# Designing a minibinder against a RidA family protein

An exposed β-strand poses a mixed chemical problem: its backbone offers hydrogen bonds that demand precise alignment, while the side chains around it call for matching shape and charge. The target here, a RidA family protein from unclassified Candidatus Rokubacteria, presents such a strand beside a helix bearing both nonpolar and charged residues. All structures and binding outcomes below come from computation, not measurement.

Target sequence: MSEPISHYTDVVRAGRLVFVSGCVAADKNGRVVGGNDATAQARHVHENLKACLAAAGATFADVCKVTVFLKNIADREKVNADDFLVEIEAIAVLPE

Starting binder, 64 residues: MSEPDYFLEGIIVYENVPPEEAERVQAEVKAFIERGRREAERRGLRFGSDLTLLTLEEYRRRLQ

The predicted pose of the binder on its target:
Amino acid sequence: MSEPISHYTDVVRAGRLVFVSGCVAADKNGRVVGGNDATAQARHVHENLKACLAAAGATFADVCKVTVFLKNIADREKVNADDFLVEIEAIAVLPE
Amino acid sequence: MSEPDYFLEGIIVYENVPPEEAERVQAEVKAFIERGRREAERRGLRFGSDLTLLTLEEYRRRLQ
């Protein structure tokens, strides 16, 4: 059972601490979910974050910090493929 | 105690994004945090949160 949750996401567990980085709106093949729409991408990013947390034994109730990076939505000159517009980093603290 | 058992600090950092789009994403993040609050409450935990919207420039100043 080793399917990646997201092509770009790193999950690190150090004792009770869980660090999630690079969480973007990607499917299992690394393709953008949500089109060129930051709001739609944000919805998928949160589902991916939920999955990443679960893989480390955490839920959203364990999260103590989240940083959301929103990049240039108007940079639509890249017409061949949608771009990742939203990235989330998170820190969770697991129960003892 | 009246203090929360968990507190989530949320920061949204944006650059070259129209304010109204940043606000729409902020609404999605708030909904996500609220889902976490409901999960915490089902466990009998008090959950607090804060969500701050910063430009990239403002965020970088916090790191210094």

In the starting model, binder Glu9, Ile11 and Val13 form backbone hydrogen bonds along the target strand from Cys64 to Leu70. The binder's first helix lies alongside, setting Phe32 against target His46, Leu49 and Phe60. Each variant is made from, and compared with, the best design so far.

## R24Y

Q: What happens when tyrosine replaces Arg24 in the binder's first helix?

A: R24Y is predicted to bind far more weakly and is discarded. Arginine only grazes target Thr39, whereas tyrosine rests against it. Contacts also shift along the paired strands: binder Ile11 gains target Thr67, while binder Ile12 loses target Val68. Accommodating the rigid ring may disturb the wider fit.

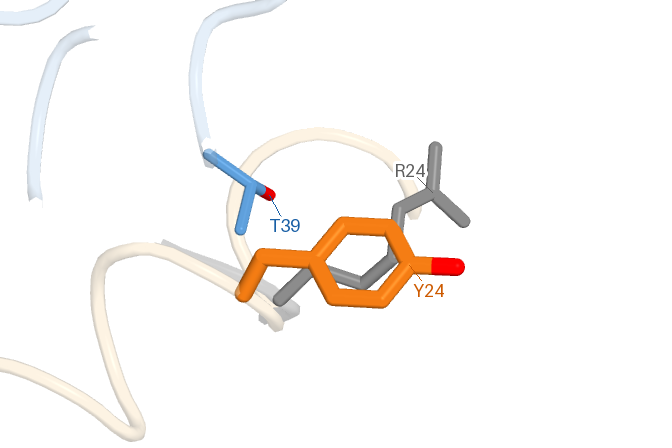
R24Y beside target Thr39, with the old side chain gray, the new one orange and the target blue. The close-ups each come from a single predicted structure, whose polar contacts are dashed; the text goes by what most predictions agree on, which may be fewer bonds.

## E21T

Q: Does exchanging binder Glu21 for a small, neutral threonine matter?

A: E21T leaves predicted affinity about the same and is not kept. The helical glutamate touches target Ile73 and lies near the similarly charged target Asp37. Threonine removes that pairing but only brushes target Ala38 and Ile73, so lost packing may offset any relief from repulsion.

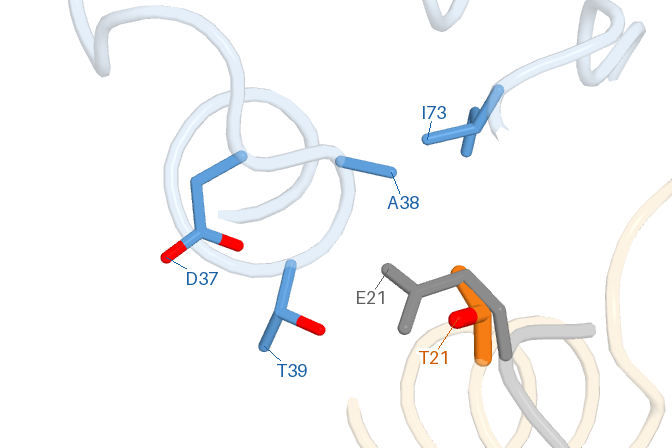
E21T with target Asp37, Ala38, Thr39 and Ile73.

## N16D

Q: How does a negative charge fare in place of Asn16 in the binder's loop?

A: N16D comes out roughly level in the prediction, so asparagine stays. Both residues lie against target Asn72. Aspartate adds a backbone hydrogen bond there, and binder Glu21 is no longer close to target Asp37, but these changes bring no evident net benefit.

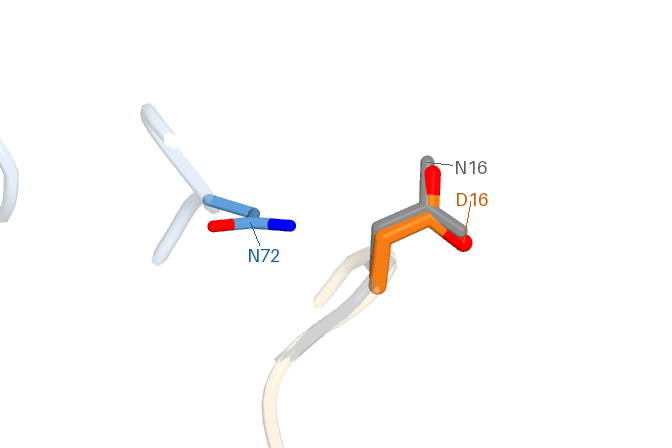
N16D next to target Asn72.

## F32P

Q: What follows from putting proline at Phe32, within the binder's first helix?

A: F32P underperforms in silico and is dropped. Proline still meets target His46 and Phe60 but loses the phenyl ring's contact with target Leu49. Reduced nonpolar packing is a likely cost, and proline, which lacks a backbone amide hydrogen, may also strain the helix.

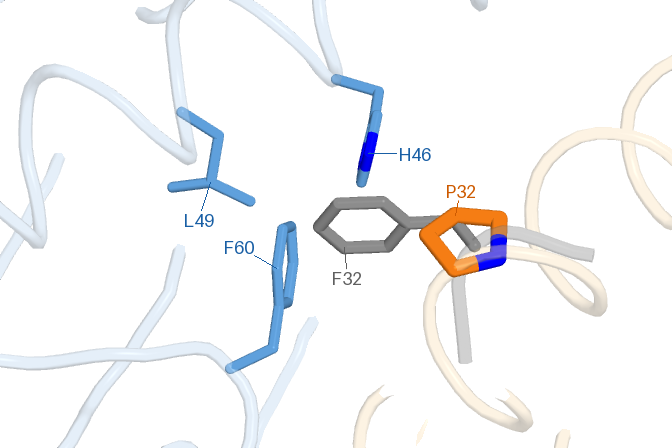
F32P with target His46, Leu49 and Phe60.

## I12W

Q: How does the binder's strand respond to tryptophan in place of Ile12?

A: I12W comes out far behind in the prediction and is rejected. Isoleucine sits against target Val68, but the variant cannot be placed reliably on the target, so its contacts are unknown. The indole may be too bulky to let the strands pair.

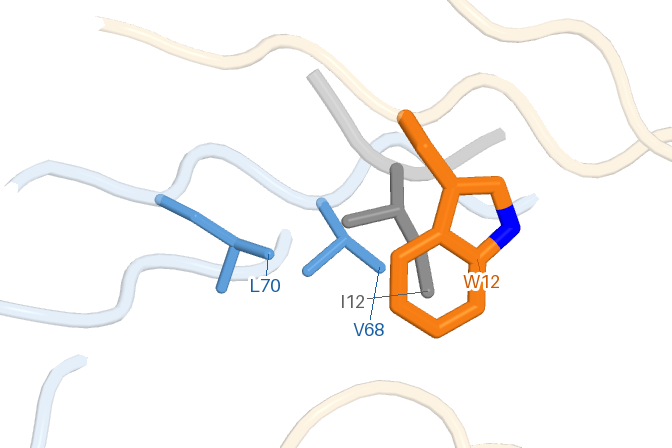
I12W with target Val68 and Leu70.

## E21Q

Q: What if binder Glu21 becomes glutamine, keeping its length without its charge?

A: Predicted affinity is essentially unchanged with E21Q, which is not adopted. Glutamine removes the like-charge pairing with target Asp37 and trades contact with target Ile73 for Ala38. Binder Tyr6 also gains contacts with target Asp62 and Val63. Together with E21T, this suggests that charge at position 21 matters little in the starting design.

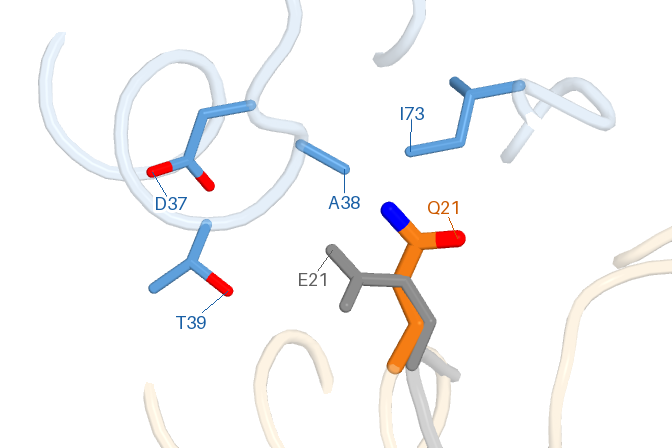
E21Q among target Asp37, Ala38, Thr39 and Ile73.

## L8V

Q: What is the effect of shortening Leu8, on the binder's strand, to valine?

A: L8V performs about equally in silico, and leucine is retained. Valine keeps the contact with target Val63 but gives up target Val66. Meanwhile, binder Asn16 gains hydrogen bonds to target Asn72 and Ile73. These, or valine's natural preference for strands, may compensate.

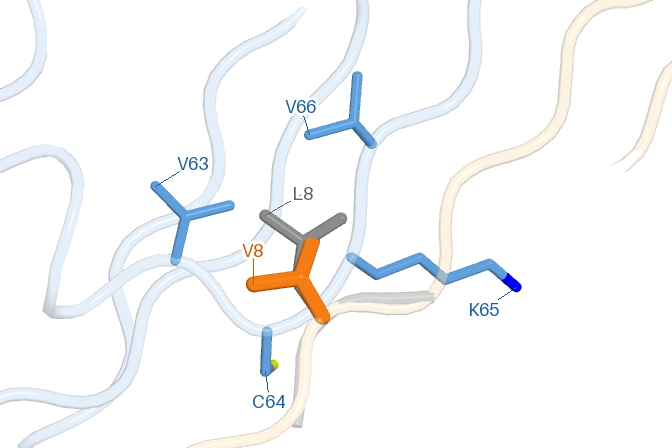
L8V alongside target Val63, Cys64, Lys65 and Val66.

## M1Q

Q: What does glutamine do in place of Met1 at the binder's amino terminus?

A: M1Q is predicted to bind more tightly and becomes the best design so far. Neither residue makes lasting contact with the target. Binder Glu21 moves away from target Asp37 and Ile73, but that also happens with L8V without benefit, so the contacts do not explain the gain.

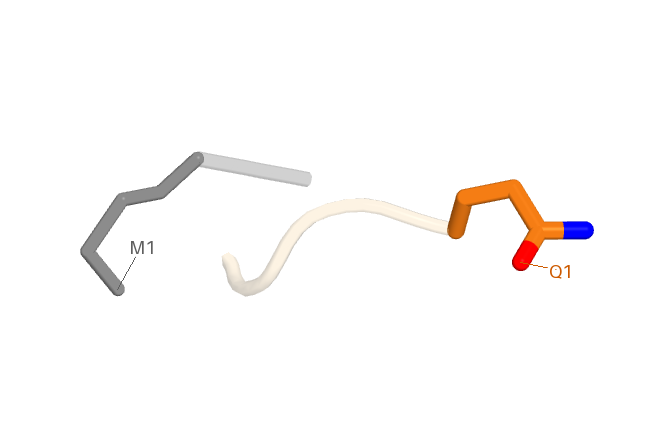
M1Q, with the old binder overlaid on the new pose and no target residue near enough to draw.

## E39W

Q: With Gln1 carried forward, how does tryptophan fare at Glu39 in the binder's first helix?

A: Predicted affinity is far lower for E39W, which is set aside. Glutamate hydrogen-bonds to target Thr59 and fits against both it and target Ala61. The variant yields no trustworthy bound arrangement. Losing a hydrogen-bond acceptor, adding bulk, or both could be responsible.

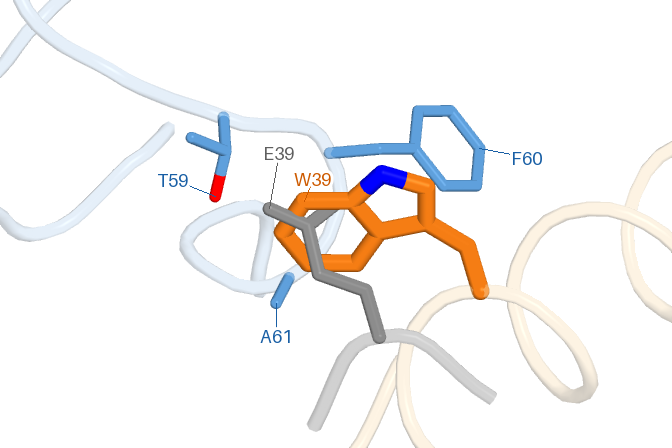
E39W with target Thr59, Phe60 and Ala61.

## E39F

Q: And if binder Glu39 becomes phenylalanine, a smaller aromatic residue?

A: E39F also underperforms badly in silico, so glutamate stays. Again the model cannot settle on a placement. A phenyl ring cannot reproduce the hydrogen bond to target Thr59, and both aromatic variants fit the idea that this spot suits a flexible, polar side chain.

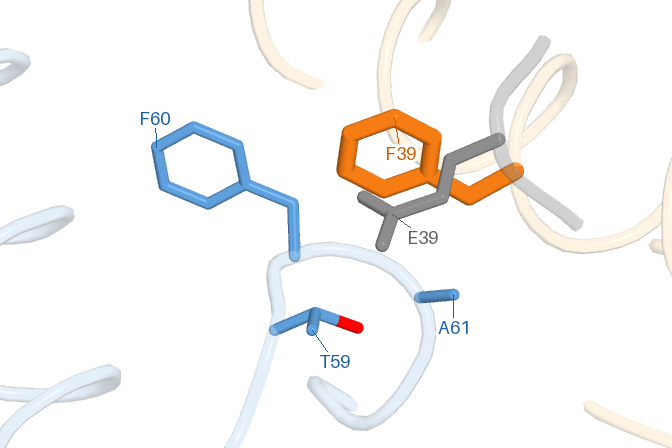
E39F with target Thr59, Phe60 and Ala61.

## Y6V

Q: What comes of replacing Tyr6, early in the binder's strand, with valine?

A: Y6V comes out ahead in the prediction and joins M1Q in the best design so far. Either residue merely skims target Ala61, but nearby binder Leu8 gains contact with target Lys65 and Val66. The benefit may be indirect, with a compact, strand-favoring residue helping its neighbor settle in.

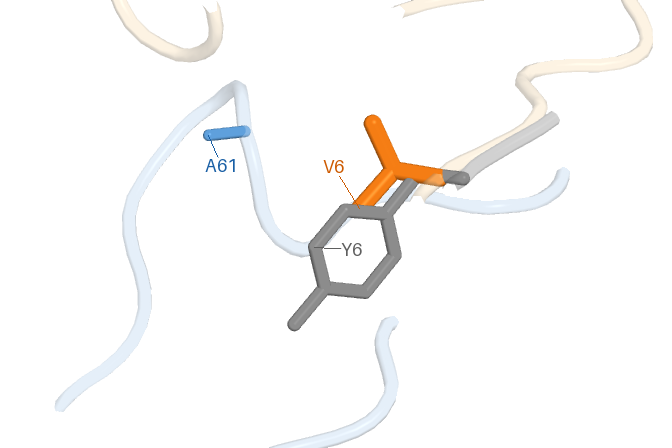
Y6V near target Ala61.

## G10A

Q: How does adding a methyl group at Gly10 in the binder's strand affect the design?

A: G10A is predicted to bind more weakly and is not kept. Alanine, like glycine, makes only glancing contact with target Val66. Binder Phe32 gains contact with that valine, while binder Asn16 loses a hydrogen bond it has by now formed to target Asn72. The methyl may nudge the strand's alignment, though the local contacts show no clear cause.

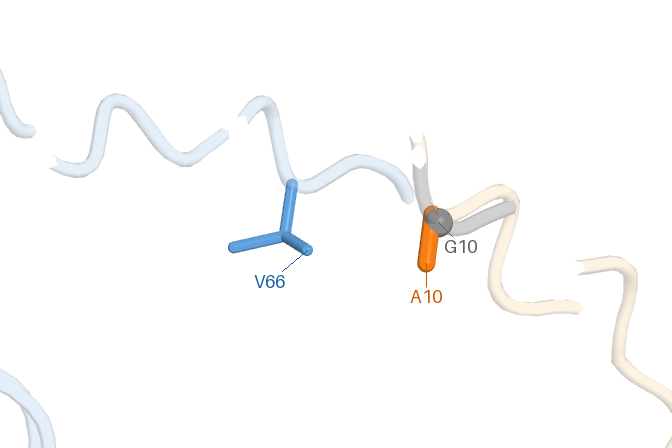
G10A beside target Val66.

## E9A

Q: What happens when Glu9 on the binder's strand is trimmed to alanine?

A: E9A falls behind in the prediction and is dropped. The backbone hydrogen bonds to target Cys64 and Val66 survive. Farther away, binder Asn16 loses its hydrogen bonds to target Asn72 and Ile73, and binder Glu21 loses a salt bridge to target Arg76. Glutamate may also offer general attraction to target Lys65, although their initial salt bridge is already absent before this substitution.

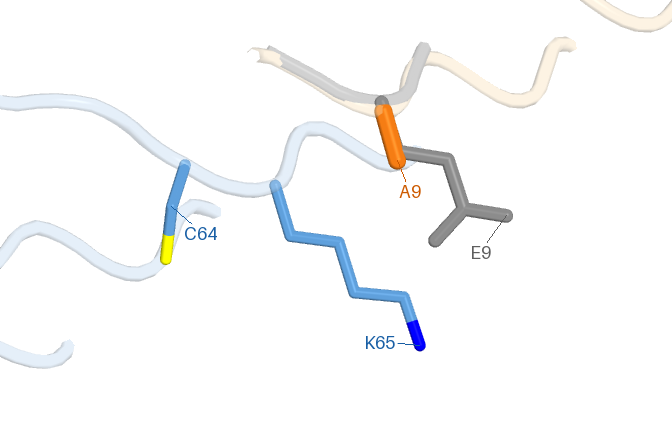
E9A with target Cys64 and Lys65.

## V17I

Q: Does enlarging Val17 to isoleucine in the binder's loop make a difference?

A: V17I has lower predicted affinity, so valine remains. Both side chains lean on target Leu70, but neighboring binder Asn16 loses its backbone hydrogen bond with target Ile73. The extra carbon finds no new partner and may displace the loop.

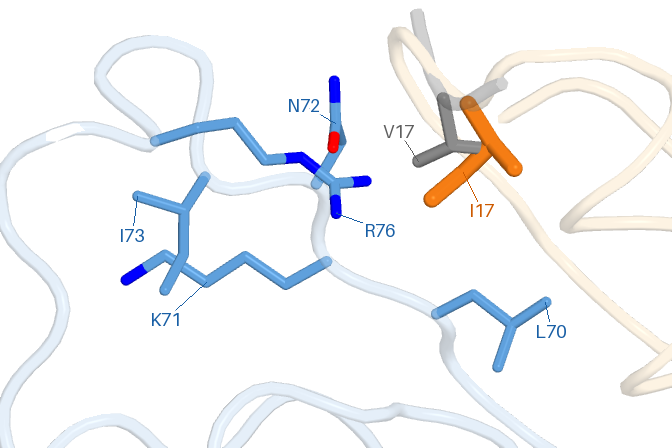
V17I with target Leu70, Lys71, Asn72, Ile73 and Arg76.

## V13W

Q: What results from placing tryptophan at Val13 in the binder's strand?

A: V13W underperforms by a wide margin in silico and is rejected. Tryptophan preserves the backbone bonds to target Val68 and Leu70 and the contact with target Phe69. However, binder Leu8 and Ile12 lose touch with target Lys65 and Leu70, respectively, and binder Asn16 loses its hydrogen bond to target Asn72. The large ring seems to fit at its neighbors' expense.

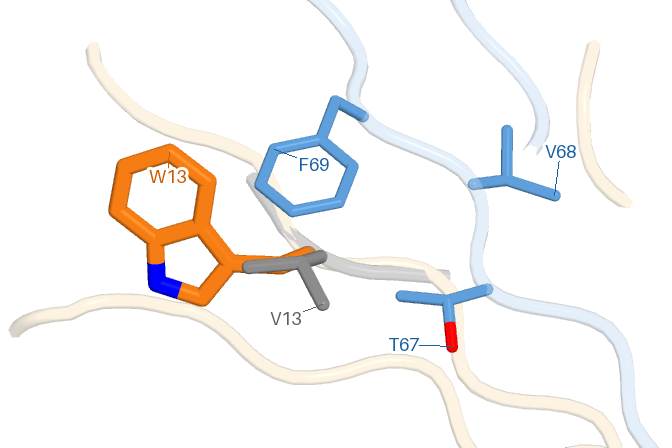
V13W with target Thr67, Val68 and Phe69.

## F32I

Q: How does isoleucine compare with Phe32 in the binder's helix?

A: F32I comes out behind in the prediction and is discarded. Like proline, isoleucine retains target His46 and Phe60 but misses target Leu49. Binder Glu39 also loses its hydrogen bond to target Thr59. Since isoleucine has a normal backbone amide, insufficient reach is a plausible explanation common to both variants.

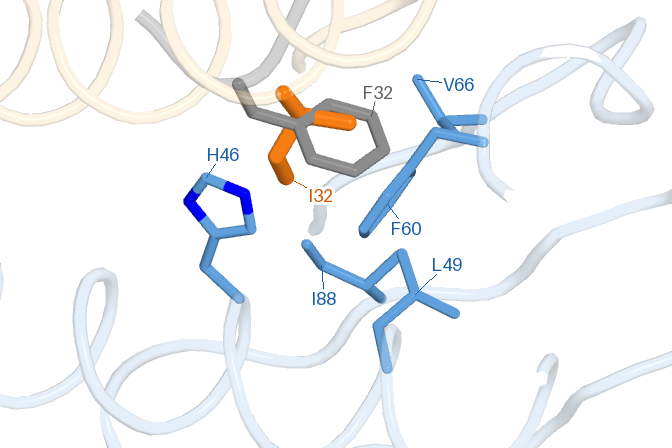
F32I with target His46, Leu49, Phe60, Val66 and Ile88.

## L8F

Q: What does an aromatic ring do in place of Leu8 on the binder's strand?

A: L8F is predicted to bind much more weakly and is not adopted. Leucine now lies along target Val63, Cys64, Lys65 and Val66, whereas phenylalanine meets only Val63 and Val66. Because the smaller valine is tolerated in the starting design, excess bulk seems a likelier cause than lost contact alone.

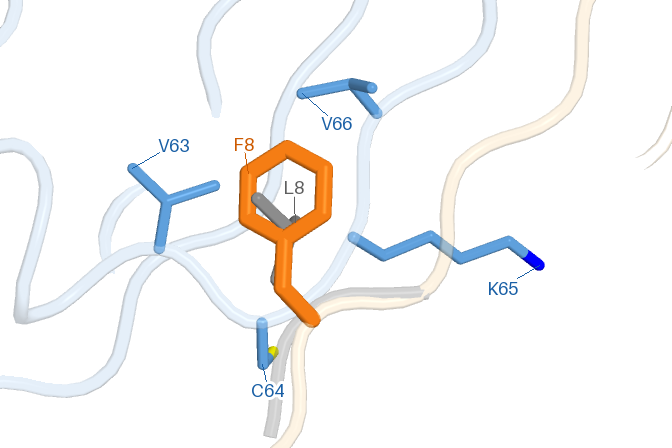
L8F alongside target Val63, Cys64, Lys65 and Val66.

## The final design and what the target wants

The best design overall carries M1Q and Y6V, and it far outperforms the starting binder in silico, with a confidently modelled interface.

Final sequence: QSEPDVFLEGIIVYENVPPEEAERVQAEVKAFIERGRREAERRGLRFGSDLTLLTLEEYRRRLQ

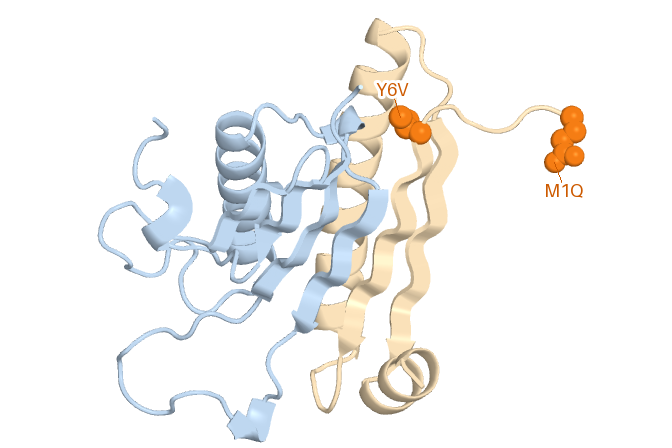
The final complex, with the target pale blue, the binder pale orange and the substituted side chains Gln1 and Val6 as orange spheres.

The predictions favor a binder strand that pairs with the target through the backbones of positions 9, 11 and 13. Its preferred side chains are modest in size: leucine at 8 (valine is tolerated in the starting design), glutamate at 9, glycine at 10, isoleucine at 12 and valine at 13. In the following loop, valine is favored over isoleucine at 17, perhaps because it preserves binder Asn16's backbone bond to the target.

On the binder's helix, the models favor the reach of phenylalanine at 32 and a polar glutamate at 39. Binder Glu28, Arg35 and Arg43 form modelled salt bridges to target Arg43, Glu47 and Asp62, respectively, though no variant tests them. At the margins, glutamine at binder position 1 and valine at 6 raise predicted affinity without substantial contacts of their own.

Above all, the predictions argue against introducing aromatic bulk at binder positions 8, 12, 13, 24 and 39. They favor side chains that fit the available space and leave the strand pairing undisturbed.